# Fitting a nanobody to a helical face of acylphosphatase

The surface covered by this nanobody was a mostly helical patch on an acylphosphatase from flowering plants (Mesangiospermae). It offered a glutamate, several neutral polar side chains and a few hydrophobic ones, including a phenylalanine from an adjoining loop. Nothing here was measured experimentally: all structures and binding effects are computational predictions.

Target sequence: MTTQSATDPSPSPPTKTVRILIKGRVQGVFYRNWTIENATQLGLKGWVRNRRNGSVEALFSGDPDKVQEMEQRCRRGPPDALVTGFDVSPCNEDPGTGFERRPTV

Starting nanobody: QVQLQESGGGLVQAGGSLRLSCAASERTDDIFTMGWFRQGPGKEREFAAAIGWYSGITYYADSVKGRFTISRDNDKNTVYLQMNSLKPDDTAVYYCAAGKVFSGDGYYLQDKYDYWGQGTQVTVSS

Modelled complex:
Amino acid sequence: MTTQSATDPSPSPPTKTVRILIKGRVQGVFYRNWTIENATQLGLKGWVRNRRNGSVEALFSGDPDKVQEMEQRCRRGPPDALVTGFDVSPCNEDPGTGFERRPTV
Amino acid sequence: QVQLQESGGGLVQAGGSLRLSCAASERTDDIFTMGWFRQGPGKEREFAAAIGWYSGITYYADSVKGRFTISRDNDKNTVYLQMNSLKPDDTAVYYCAAGKVFSGDGYYLQDKYDYWGQGTQVTVSS
């Protein structure tokens, strides 16, 4: 029988926060709503928005494996999207308490 | 105003199959999830299946997993419920529902769905 003793507290799971800029034919294809559904299903916090230059920008924060999965999903995007560029940056921004759509900037 | 129209119900013998359809009259930002609830004789309405409209992510009640498949056709604003290996206990009025229900903790809660169809009867005989 293996039991964990009370001698070692478990550390908090690490979180990963990334900012992503998604380029291509990515607006007018429901990219933001698609992102909200996927990020929420993965338990991620952050936000998604359109930029006036035609790109989609997002911030994802949470379990590193789930953040990585979300990055992979975003490289494909929703069915009508055509992703031609994909920039990921580490980020220390506070992700907030949930996942939200932000105004276009 | 969004209206939901179900079709495909009917009488079928146990072990048989039916395919239900639900067409939404229009698309709005208030609809993220479409799904199916059912109410059997003398029972409360219960969740059966749902699909995230934009993501295609599916959710099933344990009682229907492996037998029912939900899908959608975004171009037609339509969801389908393919019901295989039907049992007499599947006899119910099946209601299509739609709402701003994100995945996670709310898809099975009927109070989270804003739009409802009139229902279609499914009867499974032994």

Numbering runs sequentially along each chain and follows no antibody scheme. At the start, binder F32 in CDR1 and Y54, S55 and I57 in CDR2 faced a patch formed by target F30, N33, W34, E37 and Q41. Each step made one or two replacements in the parent sequence, the best design up to that point.

## 1. Y54→T

Y54→T, applied to CDR2 of this binder, yielded a much looser predicted binder of the target. The tyrosine had rested against target F30, N33, W34 and E37, with a backbone hydrogen bond to E37. With threonine, the nanobody could not be placed reliably, perhaps because so short a side chain cannot span that patch. The parent sequence stayed.

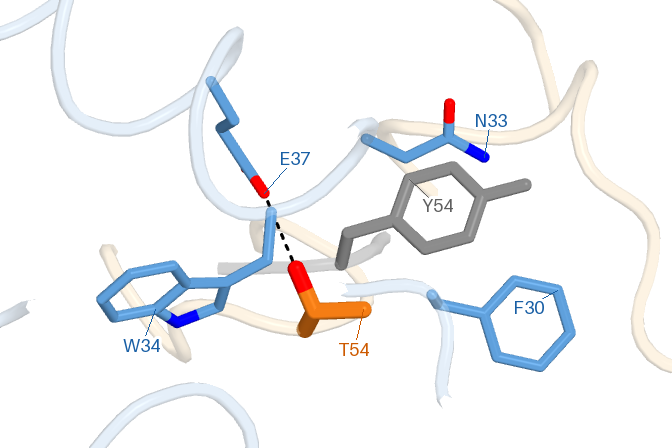
Binder Y54→T, with the old side chain gray, the new one orange, and target F30, N33, W34 and E37 blue. These views use one predicted model apiece and draw its polar contacts as dashes; some don't hold up in repeat predictions, and the text doesn't count them.

## 2. D105→N

D105→N in CDR3 likely made the binder neither tighter nor looser than the parent sequence, by prediction. Neither side chain kept a steady contact with the target, so the charge seemed to matter little. Binder W53 gained a backbone hydrogen bond to target E37 without evident benefit, and the replacement was not kept.

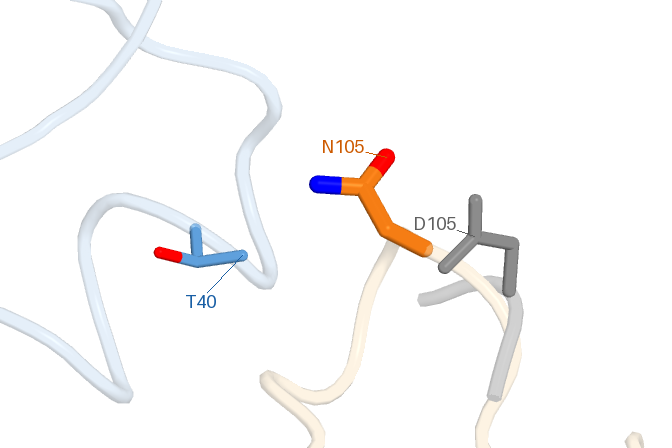
Binder D105→N, shown with target T40.

## 3. I57→L and F102→W

I57→L in CDR2 and F102→W in CDR3 were tried together; modelled binding dropped. I57 had leaned on target Q41, while F102 only grazed target T40. The variant had no dependable binding position. Altered branching or added bulk could have been responsible, but the two were not separated, and both replacements were discarded.

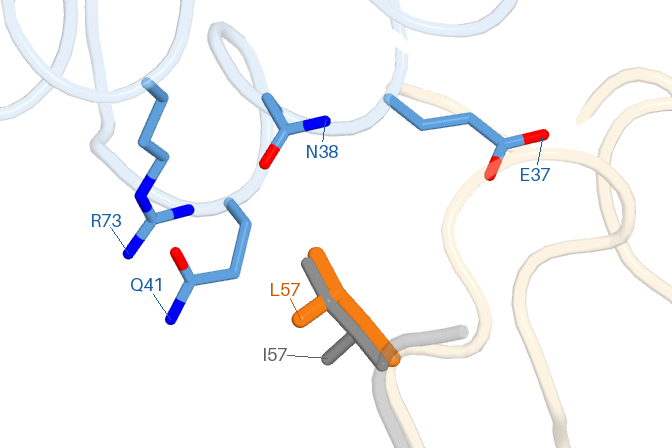
Binder I57→L, shown with target E37, N38, Q41 and R73.

## 4. D29→G

D29→G in CDR1 yielded a looser predicted binder. The aspartate had only brushed target N33, so direct contact hardly explains why the complex became uncertain. Glycine may have made the loop too flexible. D29 was retained.

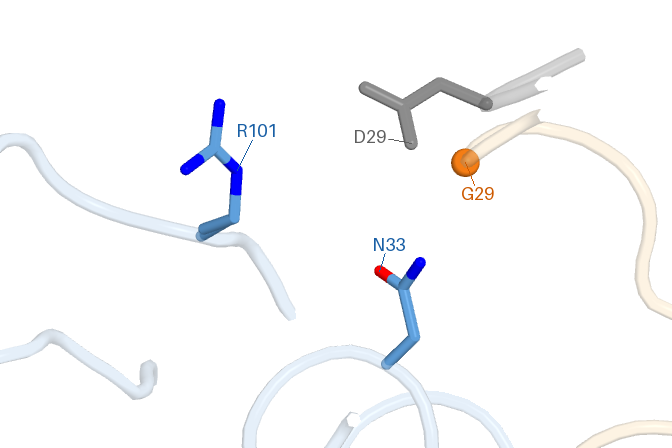
Binder D29→G, shown with target N33 and R101.

## 5. Y54→F

Y54→F was predicted to leave the binder neither tighter nor looser than the parent sequence. Phenylalanine still lay against target F30, N33 and E37 and kept the backbone hydrogen bond to E37, though contact with target W34 lapsed. The tyrosine hydroxyl therefore appeared dispensable. With no gain, the parent sequence stood.

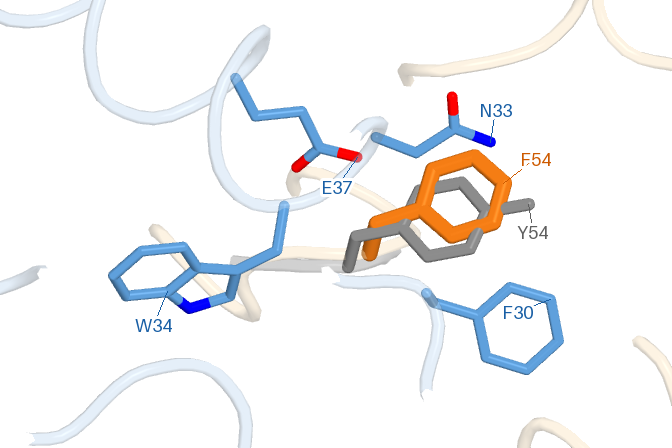
Binder Y54→F, shown with target F30, N33, W34 and E37.

## 6. Y54→W

Y54→W was tried; computed binding held steady. Tryptophan made the same contacts as phenylalanine, while binder F32 lost its contact with target E37. The site seemed to accommodate a larger aromatic group without rewarding it, and tyrosine stayed.

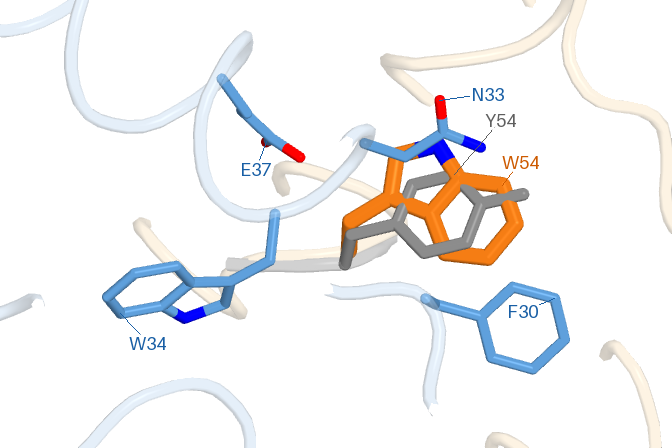
Binder Y54→W, shown with target F30, N33, W34 and E37.

## 7. F32→Q and G52→S

F32→Q in CDR1 and G52→S in CDR2, applied together, yielded a far looser binder in the prediction. F32 had covered target N33 and E37, and G52 had lain just within reach of E37. No reliable complex emerged afterwards. Losing the ring or crowding the glycine site could each explain this, and neither replacement was kept.

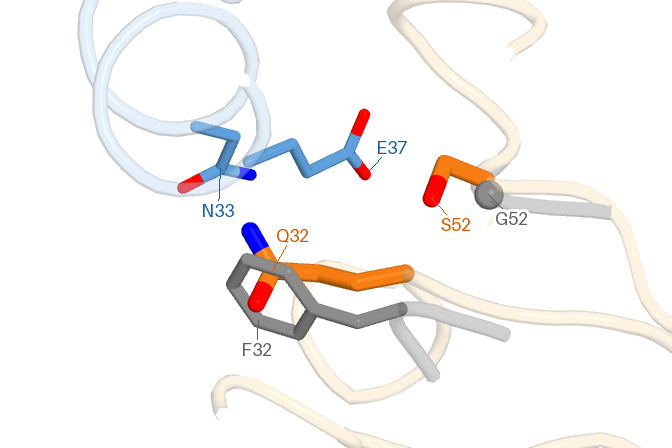
Binder F32→Q and G52→S, shown with target N33 and E37.

## 8. F32→T

F32→T alone made the binder much looser than the parent sequence, as modelled. Without the ring against target N33 and E37, the nanobody's placement became doubtful. Even polar residues offer surface for a ring to cover, and threonine was probably too short to do so. F32 remained.

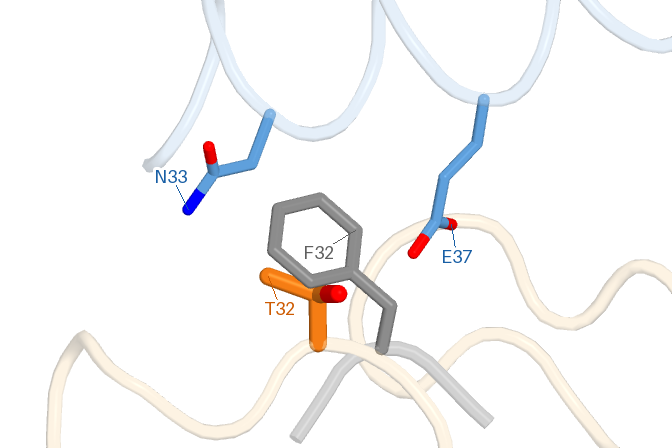
Binder F32→T, shown with target N33 and E37.

## 9. Y54→L

Y54→L was tried; predicted binding fell sharply. Where tyrosine had spread across target F30, N33, W34 and E37, leucine gave no trustworthy arrangement and was rejected. Since phenylalanine and tryptophan had been tolerated, the patch appeared to need a flat aromatic face, which hydrophobicity alone could not replace.

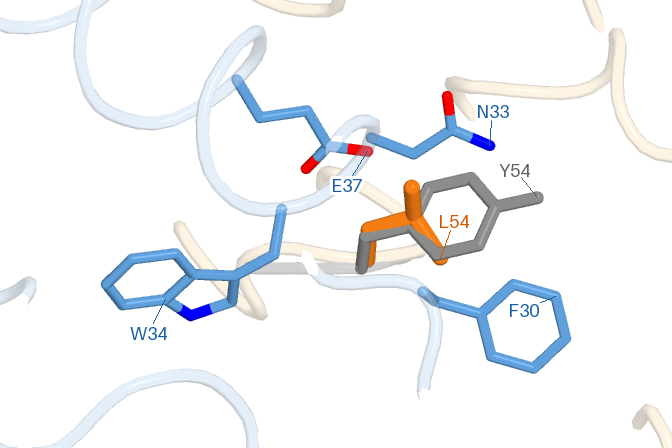
Binder Y54→L, overlaid on the earlier design's pose, with target F30, N33, W34 and E37.

## 10. S55→D

S55→D in CDR2 yielded a much looser computed binder. Serine had sat against target E37, hydrogen bonding to it through both backbone and side chain. Aspartate left the binding position unresolved, plausibly because it put a negative charge beside the glutamate in place of a hydrogen bond donor. S55 was retained.

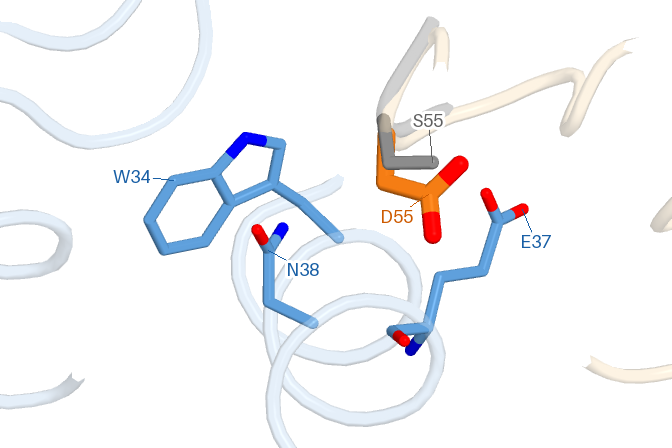
Binder S55→D, overlaid on the earlier design's pose, with target W34, E37 and N38.

## 11. S55→Y

S55→Y was predicted to make the binder far looser than the parent sequence. The serine's close fit to target E37 gave way to an uncertain complex. Tyrosine also has a hydroxyl, but carries it beyond a bulky ring, probably too far out to make the same bond. The replacement was dropped.

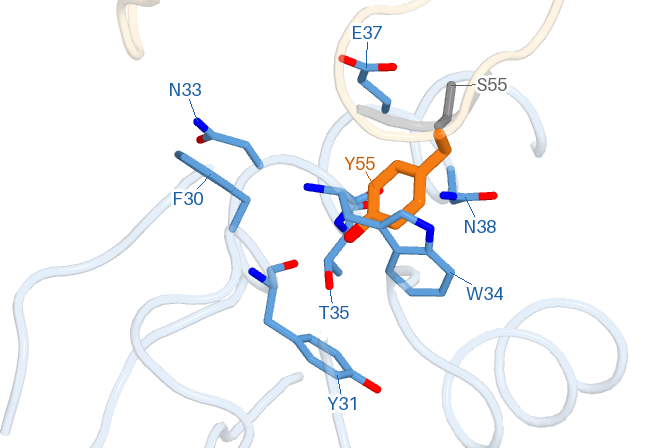
Binder S55→Y, overlaid on the earlier design's pose, with target residues including N33, W34, E37 and N38.

## 12. Y54→R

Y54→R was tried; modelled binding dropped steeply. Arginine could in principle pair with target E37, but no convincing placement was found. A flexible, charged side chain apparently could not stand in for the ring lying over target F30, N33 and W34. The parent sequence was unchanged.

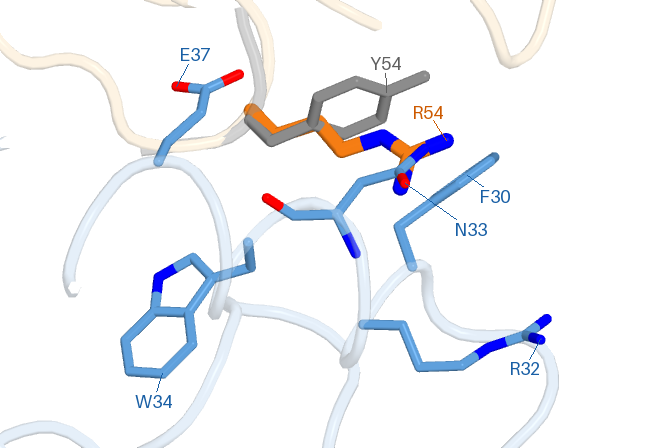
Binder Y54→R, overlaid on the earlier design's pose, with target F30, R32, N33, W34 and E37.

## 13. V101→P

V101→P, applied to CDR3 of the binder, yielded a tighter predicted binder of the target. Valine had made no lasting contact, whereas proline settled against target T40. Proline restricts the backbone, so it may have held the loop in a useful shape while presenting a compact nonpolar surface.

The interface also shifted elsewhere. Binder D29 gained a salt bridge to target R101, and binder W53 a backbone hydrogen bond to target E37. Binder Y54 no longer pressed against target E37, nor binder I57 against target Q41. The benefit may therefore have reflected the whole adjustment. This variant became the parent sequence.

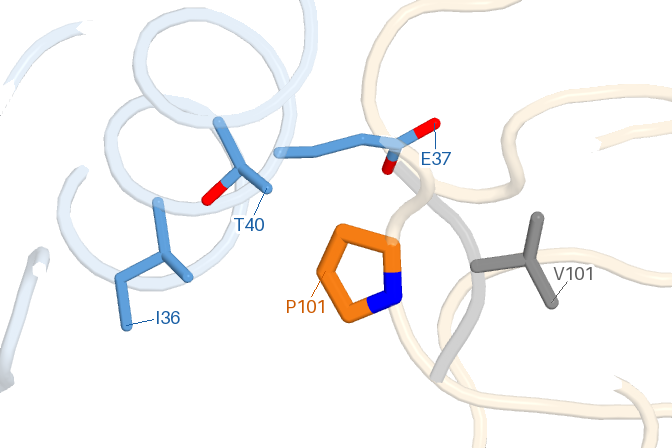
Binder V101→P, with the old binder overlaid on the new pose, beside target I36, E37 and T40.

## 14. G52→H

G52→H made the binder much looser than the new parent sequence, by prediction. Glycine had made only glancing contact with target E37, and with histidine the complex was poorly defined. There was probably little room for a ring where CDR2 approached the glutamate. G52 stayed.

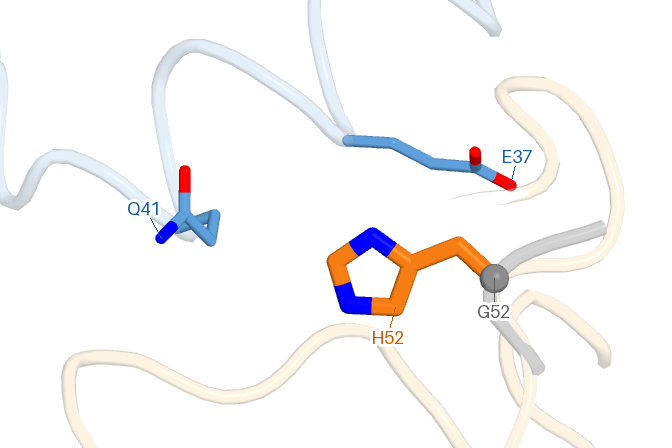
Binder G52→H, shown with target E37 and Q41.

## 15. S55→F

S55→F was tried; computed binding fell a long way. Phenylalanine cannot supply the serine's side-chain hydrogen bond to target E37, and the variant had no clear position on the target. Together with aspartate and tyrosine, it suggested that this site needed a small hydrogen bond donor. Serine was kept.

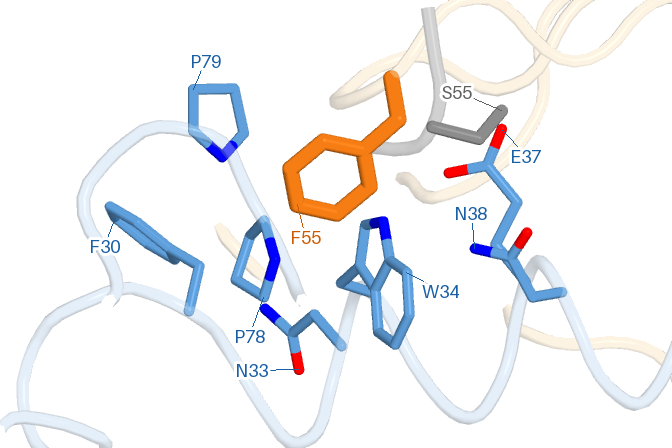
Binder S55→F, shown with target residues including F30, W34, E37 and N38.

## 16. Y59→E

Y59→E in CDR2 yielded a far looser modelled binder. Tyrosine had only skimmed target Q41, yet without it the nanobody could not be placed with confidence. That light contact does not explain so large a loss. The ring may have supported the binder's own loops, or the added charge may have been unwelcome. Y59 remained.

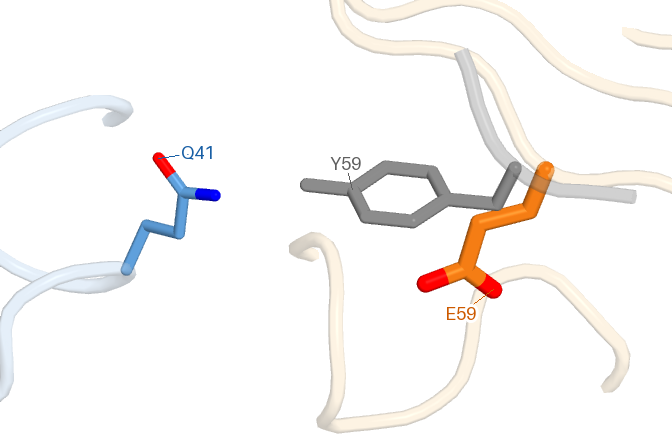
Binder Y59→E, shown with target Q41.

## 17. F102→V and D105→N

F102→V and D105→N, both in CDR3, were predicted to make the binder much tighter than the parent sequence. Their own contacts explained little: binder residue 102 grazed target T40 and Q41 before and after, and residue 105 still had no steady partner. Elsewhere, binder Y54 closed against target E37 again and binder I57 met target N38 and Q41, while the salt bridge from binder D29 to target R101 disappeared.

A smaller side chain at 102 may have let CDR2 seat more closely. However, F102→V was never tried alone, and D105→N had been neutral only in an earlier parent sequence, so the credit belongs to the pair. Both were carried forward.

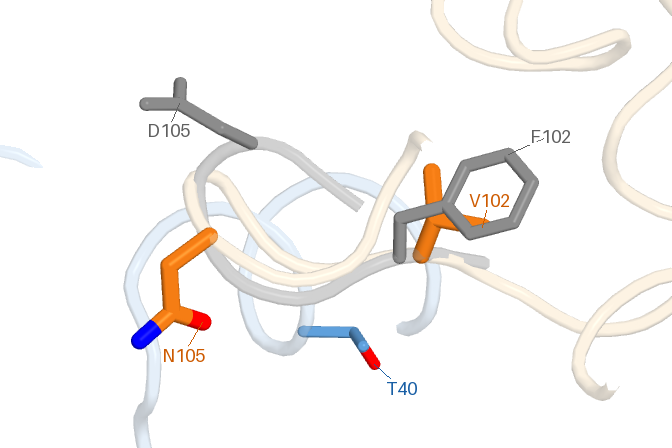
Binder F102→V and D105→N, shown with target T40.

## The resulting design and what the target favored

The best design carried V101→P, F102→V and D105→N. It was predicted to bind far better than the starting nanobody, with a confidently modelled interface.

Final sequence: QVQLQESGGGLVQAGGSLRLSCAASERTDDIFTMGWFRQGPGKEREFAAAIGWYSGITYYADSVKGRFTISRDNDKNTVYLQMNSLKPDDTAVYYCAAGKPVSGNGYYLQDKYDYWGQGTQVTVSS

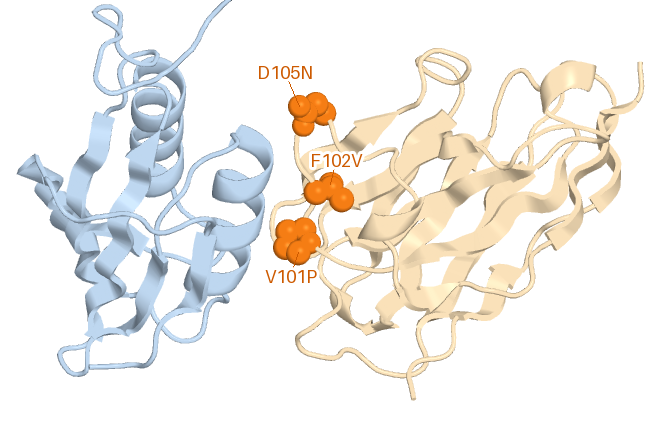
The whole final complex, with the target pale blue, the binder pale orange and the side chains that differ from the start as orange spheres.

The interface centred on target E37, which made backbone hydrogen bonds with binder W53, Y54 and S55 and a further bond with the S55 side chain. Two binder rings lay alongside it: F32 against target N33, I36 and E37, and Y54 against target F30, N33, W34 and E37, with a hydrogen bond to N33. Farther along the helix, binder P101 rested on target I36 and T40, I57 met target N38 and Q41, and Y59 also met Q41. Binder G104 bonded to target Q41 backbone to backbone.

For this target, the predictions favored an aromatic side chain at binder position 54, where tyrosine, phenylalanine and tryptophan served about equally. They also favored keeping phenylalanine at 32, a small hydroxyl-bearing serine at 55, glycine at 52 and tyrosine at 59. In CDR3 they preferred proline at 101, with valine at 102 and asparagine at 105 as a pair. They argued against nonaromatic replacements at 32 and 54, bulk at 52 and 55, negative charge at 55 and 59, glycine at 29, and leucine at 57 combined with tryptophan at 102.